The target is the PucR C-terminal helix-turn-helix domain-containing protein from Mycobacteriales, and the sequence used here may be one domain of it. Helix-turn-helix domains are best known as DNA-binding modules.

Target sequence: MLDTLGPLASDTANDARLRETLRVFLQAGSSYTAAAEKLLLHPNSVRYRVNRAIERRARPIGEDRLEVELALLACKHFQQAVLQAG

The binder is a nanobody, a single antibody domain that usually reads its target through three loops, CDR1, CDR2 and CDR3.

Starting binder sequence: QVQLQESGGGSVQAGGSLKLSCAASGRTSSFTVLGWFRQAPGQDREFVATILRERLIYYADSVKGRFTISRDNAKNTGYLQMNSLKPEDTAVYYCAAIMRDPRNSGEYKPYWGQGTQVTVSS

Modelled complex:
């Protein structure tokens, strides 16, 4: 997980929030509006958290989009077992 | 209802090998994520290995170079080949999977097996 998500794989409340926002955003076809509806947030809040998640990861999401989506999914469902101590 | 069943556990001397299997049954799709975890008495469940779809593989540092995770999509089965086993590898091993719900293509759900005991004697 650390190789794909970097610091974003940390076991902290803030990183968990960023991971979930990014996961929903990517699954929604990179749509701030669609992700905002699913997360019950304003689209500007989604944009802010997505930018923070990418910054926390320390690299843009490009050709590795599928790897990022799958890593986020694993963090969501396997939780502390795959997360890095924060 | 999806069920995961581990097999291949048992007792082995240090330096030996075991191959664990995790078979999915019920109304299943392909594994999206397959993982192996372990738990020794008195300790928290520990990550061992994951394979994301067919290609992206992660290992815990303690097992790198000794364990290999794989999957067979046609059999809907995952595997953990464990070589150069050490007494420290003694634990109950659990397979876990994340699969799409057949009734909702946008929803992923996690499933866990019941566990299989691995005992490594010195």
């Amino acid at each position: 997980m650390l190789d794909t998500l970097g610091p974003l794989a940390s076991d902290t409340a803030n990183d968990a929030r960023l991971r979930e926002t990014l996961r929903v955003f990517l699954q929604a076809g990179s749509s701030y509006t669609a992700a905002a509806e699913k997360l019950l947030l304003h689209p500007n809040s989604v944009r802010y958290r997505v930018n923070r998640a990418i910054e926390r990861r320390a690299r843009p999401i490009g050709e590795d989009r599928l790897e990022v989506e799958l890593a986020l999914l694993a963090c969501k469902h396997f939780q502390q077992a795959v997360l890095q101590a924060g | 209802q999806v069920q995961l069943q581990e097999s291949g556990g048992g007792s082995v001397q240090a330096g030996g090998s075991l191959k664990l299997s995790c078979a999915a049954s019920g109304r299943t799709s392909s594994f999206t994520v397959l993982g192996w975890f372990r738990q020794a008495p008195g300790q928290d469940r520990e990550f061992v290995a994951t394979i994301l779809r067919e290609r992206l593989i992660y290992y815990a540092d303690s097992v790198k170079g000794r364990f290999t995770i794989s999957r067979d999509n046609a059999k809907n089965t995952g595997y953990l080949q464990m070589n150069s086993l050490k007494p420290e590898d003694t634990a109950v091993y659990y397979c876990a999977a994340i699969m799409r719900d057949p009734r909702n293509s946008g929803e992923y759900k996690p499933y866990w097996g019941q566990g299989t005991q691995v005992t490594v004697s010195s």

Residue numbers simply count along each chain as shown, so they do not follow an antibody numbering scheme.

The site is a largely greasy helical surface on the target. L70, L73, H77, F78, A81 and V82 supply most of it, E67 adds a negative charge at one side, and M1 and T4 from the start of the chain complete the edge. In the starting model, the binder's V33 (CDR1), A96 (CDR3) and I98 (CDR3) gather around F78, with I98 also reaching L73 and H77. The binder's L52 and R53 (CDR2) lie on L70, L56 (CDR2) meets E67, and Y58 (CDR2) rests on M1 while hydrogen bonding to T4. Framework residues F37, F47 and W112 cover F78, A81 and V82, while Y108 and P110 (CDR3) touch L73 and H77.

Nobody has measured binding here: the structures and the effects described are all computed by a structure prediction model. Each mutant is compared with the reference, meaning the best design up to that point.

Mutant 1: R53S

Predicted consequence of R53S: preserved binding, with no clear difference from the reference, which stays as it is. R53 sits in CDR2, where its long side chain lies along the target's L70. The much shorter S53 keeps only a marginal contact there, while the neighboring L52 gains contact with the target's M1. The likely reading is that this arginine contributes little that the surrounding loop cannot supply.

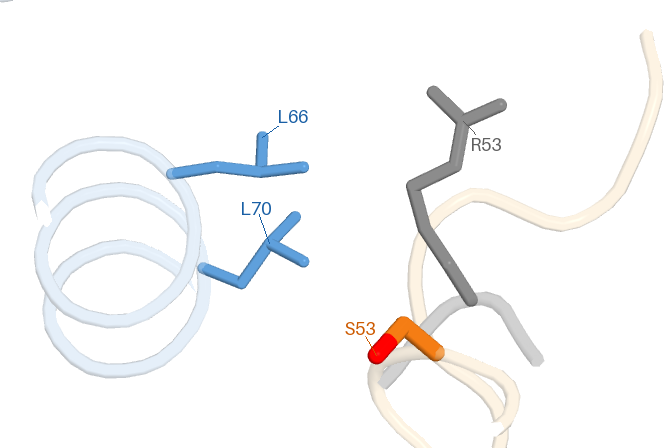
Close-up of R53S in the binder, with the old side chain in gray, the new one in orange and target residues L66 and L70 in blue. The close-ups each come from a single predicted structure, whose polar contacts are dashed; the text goes by what most predictions agree on, which may be fewer bonds.

Mutant 2: I98L

Adding I98L to the binder should make binding weaker, according to the prediction, and the reference is kept. I98 is a CDR3 residue set among the target's L73, H77 and F78. The model does not place L98 reliably, so its contacts cannot be read. Leucine is as greasy as isoleucine and the same size, which suggests that side-chain shape matters at this spot.

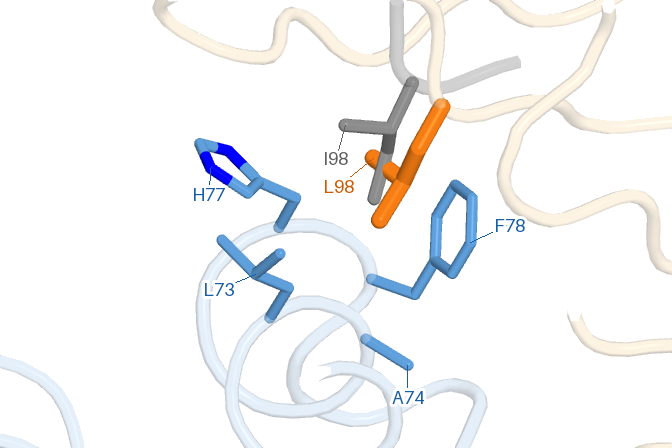
Close-up of I98L in the binder, with target residues L73, A74, H77 and F78.

Mutant 3: I98V

The next mutation is I98V, at the same CDR3 position. Predicted call: it does essentially nothing to binding, and the reference stands. V98 touches the same three target residues as I98 does: L73, H77 and F78. Valine is slightly smaller but is branched close to the backbone, as isoleucine is, which probably explains why the contacts survive.

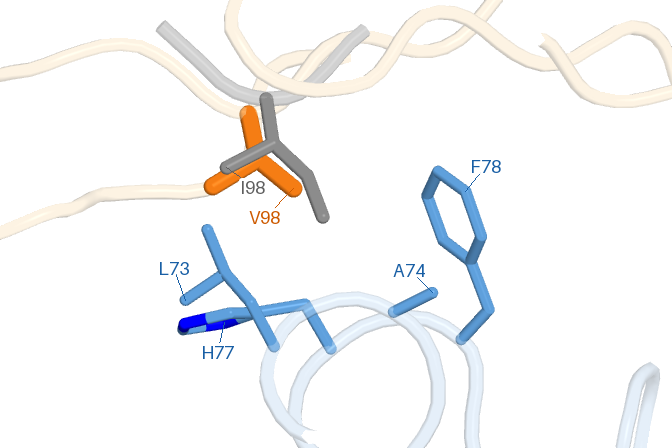
Close-up of I98V in the binder, with target residues L73, A74, H77 and F78.

Mutant 4: T50Y with I98T

The binder with T50Y and I98T together should bind the target less avidly than the reference, which is therefore retained. T50, in CDR2, makes only a slight contact with the target's M1; I98 holds its greasy place against L73, H77 and F78. Neither new side chain is placed with confidence. A bulky ring at 50 and a polar group at 98 are both plausible liabilities, but the pair does not show which one matters.

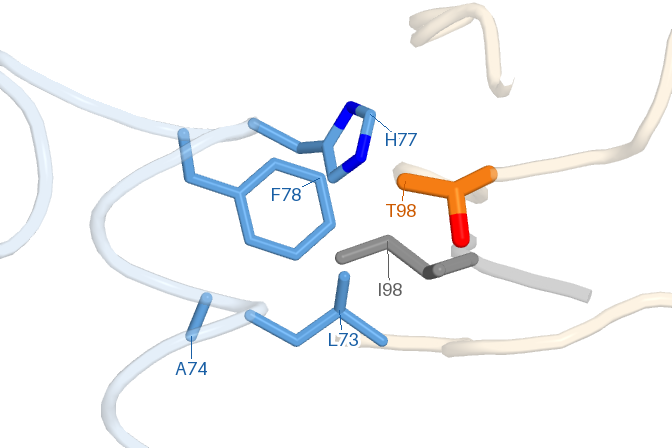
Close-up of I98T in the binder, with target residues L73, A74, H77 and F78.

Mutant 5: T50R

T50R, when placed in the reference, is predicted to shift binding unfavorably, and by a large margin. The reference does not change. T50 is a small CDR2 residue that just reaches the target's M1. The model offers no dependable position for R50. A long, charged side chain probably suits this spot poorly, since the target residues nearby, M1, A71, A74 and F78, are nonpolar.

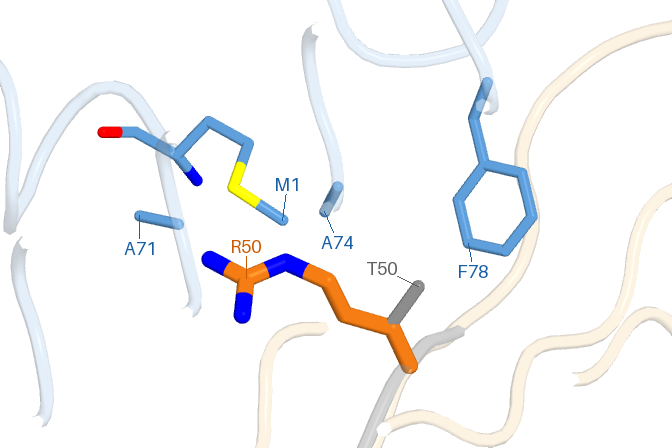
Close-up of T50R in the binder, laid onto the earlier design's pose, with target residues M1, A71, A74 and F78.

Mutant 6: L52T

Predicted consequence of L52T: strongly weakened binding, so the reference remains in place. L52 is a CDR2 residue whose greasy side chain lies against the target's L70. The arrangement around T52 is too uncertain to interpret. Threonine is smaller and carries a hydroxyl group, so it is likely a poor replacement for leucine on such a nonpolar patch.

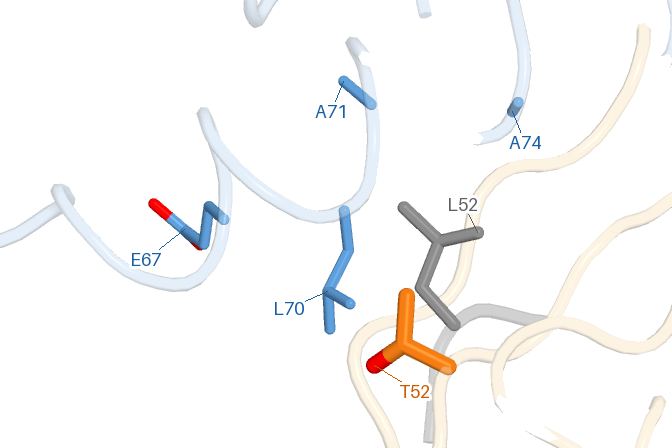
Close-up of L52T in the binder, with target residues E67, L70, A71 and A74.

Mutant 7: A96L

Adding A96L to the binder should make binding much weaker, by the model's estimate, and the reference carries on unchanged. A96 lies at the start of CDR3, where its small methyl group meets the ring of the target's F78. No trustworthy placement emerges for L96. Leucine is also greasy, so the added bulk is the more likely problem: there may be no room for it beside F78.

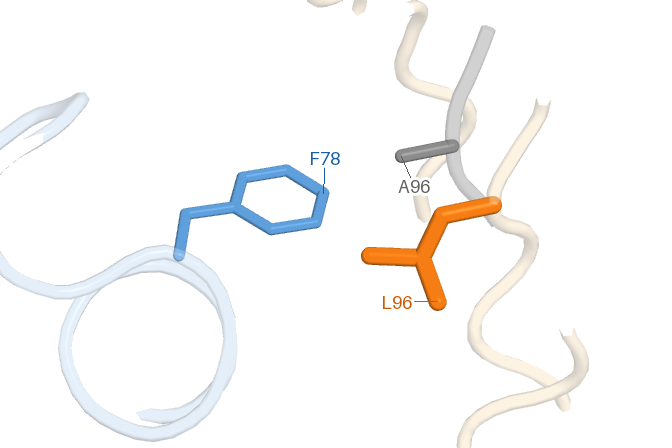
Close-up of A96L in the binder, with target residue F78.

Mutant 8: Y58M with Y108L

Now two tyrosines change together, Y58M in CDR2 and Y108L in CDR3. Predicted call: the pair reduces binding, and the reference is kept. Y58 covers the target's M1 and hydrogen bonds to T4, while Y108 lies on L73. The model is unsure of both replacements. Methionine and leucine stay greasy but lack the tyrosine ring and hydroxyl, a loss that may matter at either position; the double change cannot separate them.

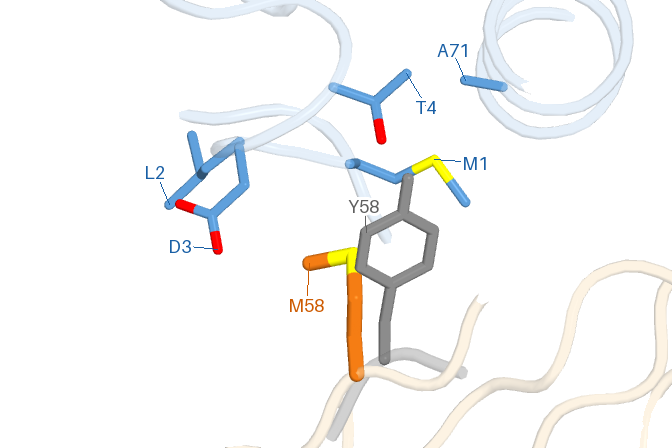
Close-up of Y58M in the binder, with target residues M1, L2, D3, T4 and A71.

Mutant 9: L52N

The binder with L52N should bind the target far less avidly than the reference, which again stays. This returns to the CDR2 leucine that lies on the target's L70. N52 has no position the model can support. Asparagine is strongly polar, and placing it against a leucine would probably bury a polar group without a suitable partner.

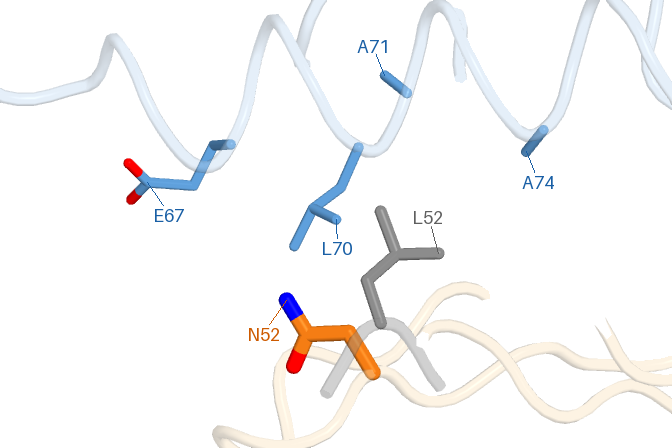
Close-up of L52N in the binder, laid onto the earlier design's pose, with target residues E67, L70, A71 and A74.

Mutant 10: F31I with G106T

F31I and G106T, when placed together in the reference, are predicted to shift binding favorably, and the double mutant becomes the new reference. F31 belongs to CDR1 and G106 to CDR3. Neither has a steady contact with the target, before or after the change. The contacts therefore do not explain the gain, and nothing here shows whether one mutation or both produce it.

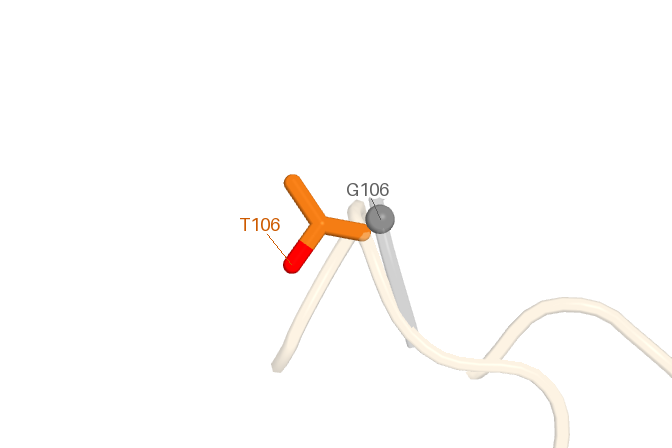
Close-up of G106T in the binder, where no target residue is close enough to be drawn.

Mutant 11: V33T with I98Q

Predicted consequence of V33T with I98Q: strongly weakened binding, so the reference does not move. V33, in CDR1, sits on the target's F78, and I98 fills the neighboring space against L73, H77 and F78. The model settles on no clear position for T33 or Q98. Both mutations bring polar groups to a greasy area, a likely cost, though their separate shares are unknown.

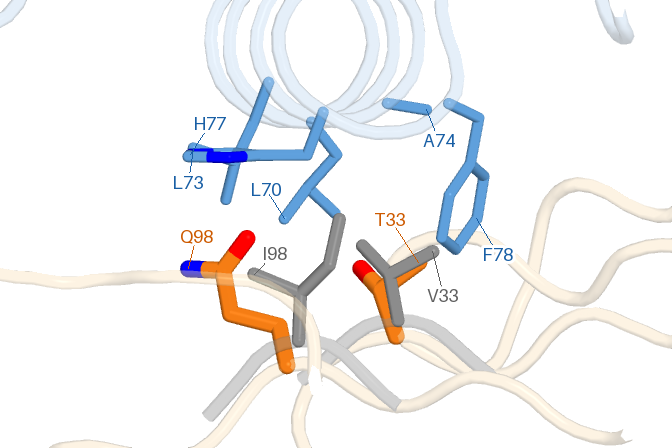
Close-up of I98Q and V33T in the binder, laid onto the earlier design's pose, with target residues L70, L73, A74, H77 and F78.

Mutant 12: T50G

Adding T50G to the binder should make binding weaker, the model predicts, and the reference is retained. In the reference, T50 has slight contacts with the target's M1 and F78. G50 has no side chain to offer and keeps no steady contact with either. Losing that small surface is a reasonable explanation, and glycine may also loosen the CDR2 backbone.

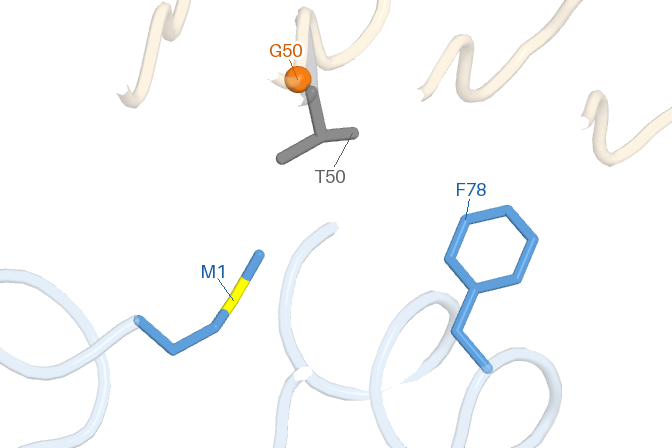
Close-up of T50G in the binder, with target residues M1 and F78.

Mutant 13: V33G

V33G removes the CDR1 side chain that sits on the target's F78. Predicted call: it reduces binding, and the reference stays. G33 retains only a faint contact with F78, and nearby L52 shifts its contact from the target's A71 to A74. The weaker prediction probably reflects the lost greasy surface beside the F78 ring.

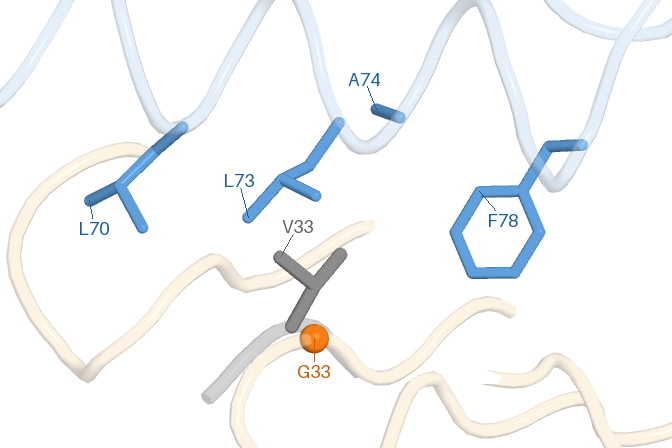
Close-up of V33G in the binder, with target residues L70, L73, A74 and F78.

Mutant 14: P110L

The binder with P110L should bind the target more avidly than the reference, and it becomes the new reference. P110, late in CDR3, touches the target's H77. L110 keeps that contact and adds F78. Elsewhere, T32 gains contact with L73 and R55 with L70, while F37 loses V82 and W112 loses F78. The longer, flexible greasy side chain is a likely source of the gain, although the interface shifts more widely.

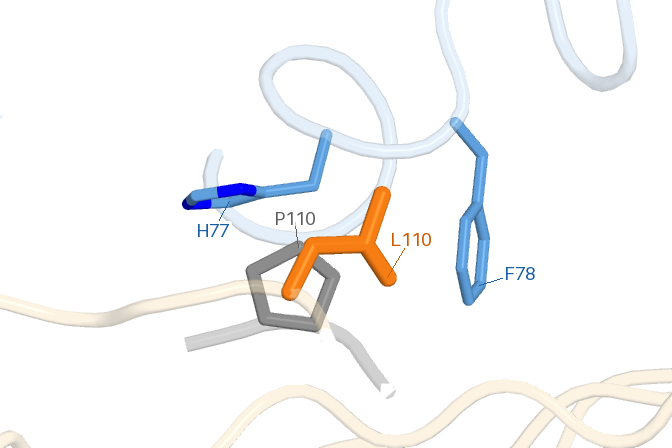
Close-up of P110L in the binder, with target residues H77 and F78.

Mutant 15: R55G

R55G, when placed in the reference, is predicted to shift binding unfavorably, and by a large margin; the reference is unchanged. R55 is a CDR2 residue that now lies along the target's L66 and L70 and forms a salt bridge with E67. G55 is not placed with any certainty, but it has no side chain with which to make these contacts. Loss of the positive charge opposite E67 is a probable cause.

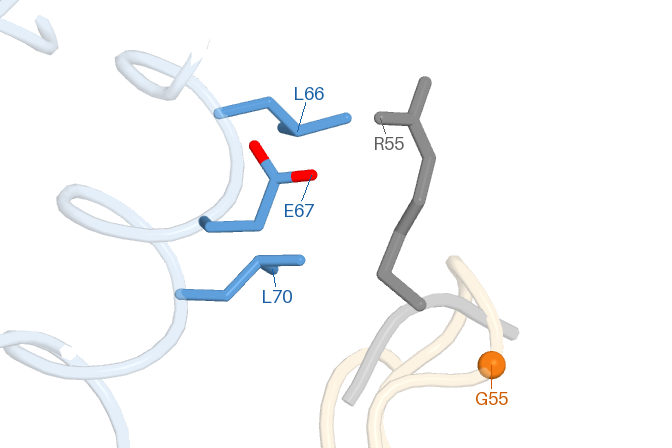
Close-up of R55G in the binder, laid onto the earlier design's pose, with target residues L66, E67 and L70.

Mutant 16: R55G with Y58Q

Predicted consequence of R55G with Y58Q: strongly weakened binding, and the reference holds. G55 gives up the contacts with the target's L66 and L70 and the salt bridge with E67. Q58 still covers M1 but no longer hydrogen bonds to T4. T32 and I98 also lose L73. Since R55G alone already carries a large predicted penalty, it may account for much of this one; the share due to Y58Q is unresolved.

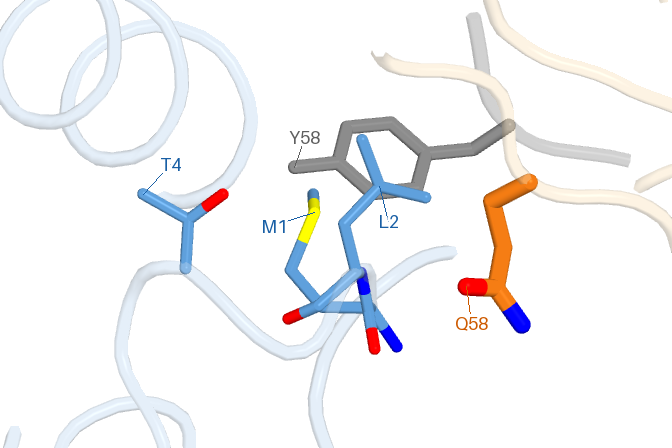
Close-up of Y58Q in the binder, with target residues M1, L2 and T4.

Mutant 17: Y58K

Adding Y58K to the binder should make binding much weaker, again as a prediction, so the reference stays. K58 keeps no steady contact with the target, losing both M1 and the hydrogen bond to T4. Other contacts go too: T32 with L73, F47 with V82 and R55 with L66. Lysine replaces an aromatic ring with a flexible charged chain, probably a poor match for M1.

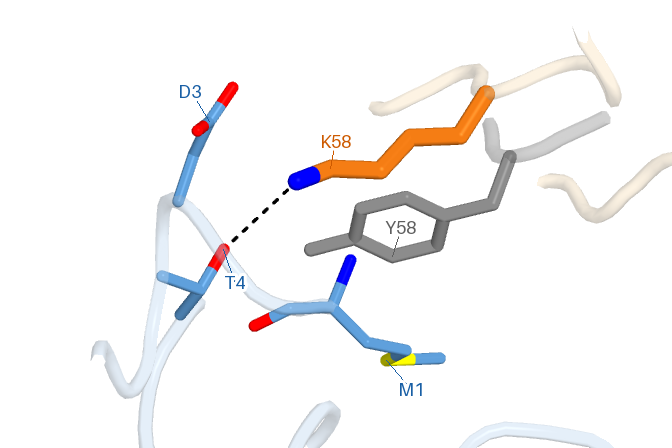
Close-up of Y58K in the binder, with target residues M1, D3 and T4.

Mutant 18: V33I

V33I enlarges the CDR1 side chain next to the target's F78. Predicted call: it enhances binding, and this mutant becomes the reference. I33 keeps F78 and adds L73 and A74, while T32 loses its contact with L73. Isoleucine is one carbon larger than valine and just as greasy, so the gain likely comes from fuller coverage of this nonpolar surface.

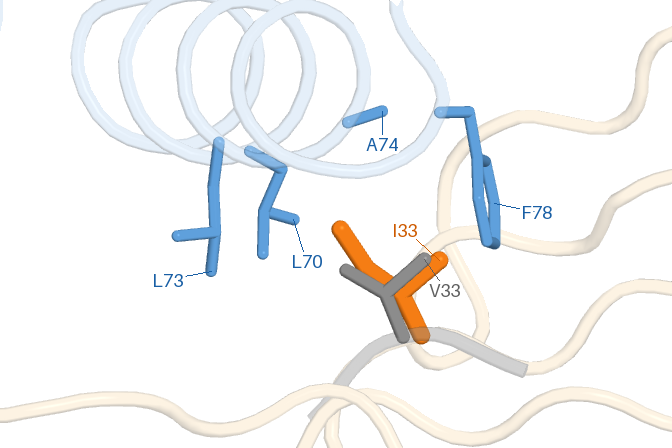
Close-up of V33I in the binder, with target residues L70, L73, A74 and F78.

What the target wants from a binder

The best design overall is this last reference. It carries F31I, G106T, P110L and V33I, and its predicted binding is far better than that of the starting design.

Final binder sequence: QVQLQESGGGSVQAGGSLKLSCAASGRTSSITILGWFRQAPGQDREFVATILRERLIYYADSVKGRFTISRDNAKNTGYLQMNSLKPEDTAVYYCAAIMRDPRNSTEYKLYWGQGTQVTVSS

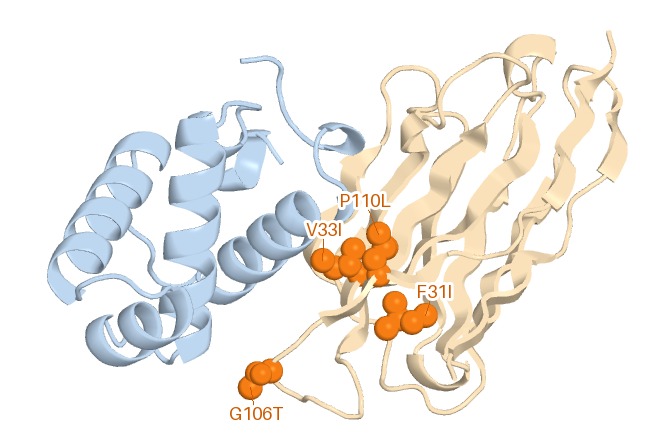
The whole final complex, with the target in pale blue, the binder in pale orange and the side chains that differ from the start as orange spheres.

The predictions favor a greasy binder surface centered on the target's F78, with a few well-placed polar contacts at the edge. At position 33, they favor a branched, nonpolar side chain that covers F78, and isoleucine does better than valine, while glycine does worse. Position 98 accepts isoleucine or valine against L73, H77 and F78, but not leucine. Threonine and glutamine there appear only in weaker double mutants, so their own effects remain uncertain. Position 110 gains from leucine over H77 and F78, and position 96 should stay small, since leucine in place of alanine is heavily penalized.

In CDR2, position 52 calls for a greasy side chain near L70; threonine and asparagine both fare badly. Position 50 is best left as threonine, as glycine and arginine each weaken the prediction. Position 55 favors arginine, which pairs with E67 and lies along L66 and L70. Its neighbor R53 is more forgiving, since serine there costs nothing clear. Position 58 favors tyrosine, which joins contact with M1 to a hydrogen bond with T4; lysine loses both. Methionine and glutamine at 58 were tried only alongside other changes, so they are less clearly judged.

The main things to avoid are polar or charged groups facing the greasy center, extra bulk beside F78 at position 96, and loss of the positive charge opposite E67. The gain from F31I with G106T is a reminder that residues without steady target contacts can still matter, for reasons the modelled interface does not reveal.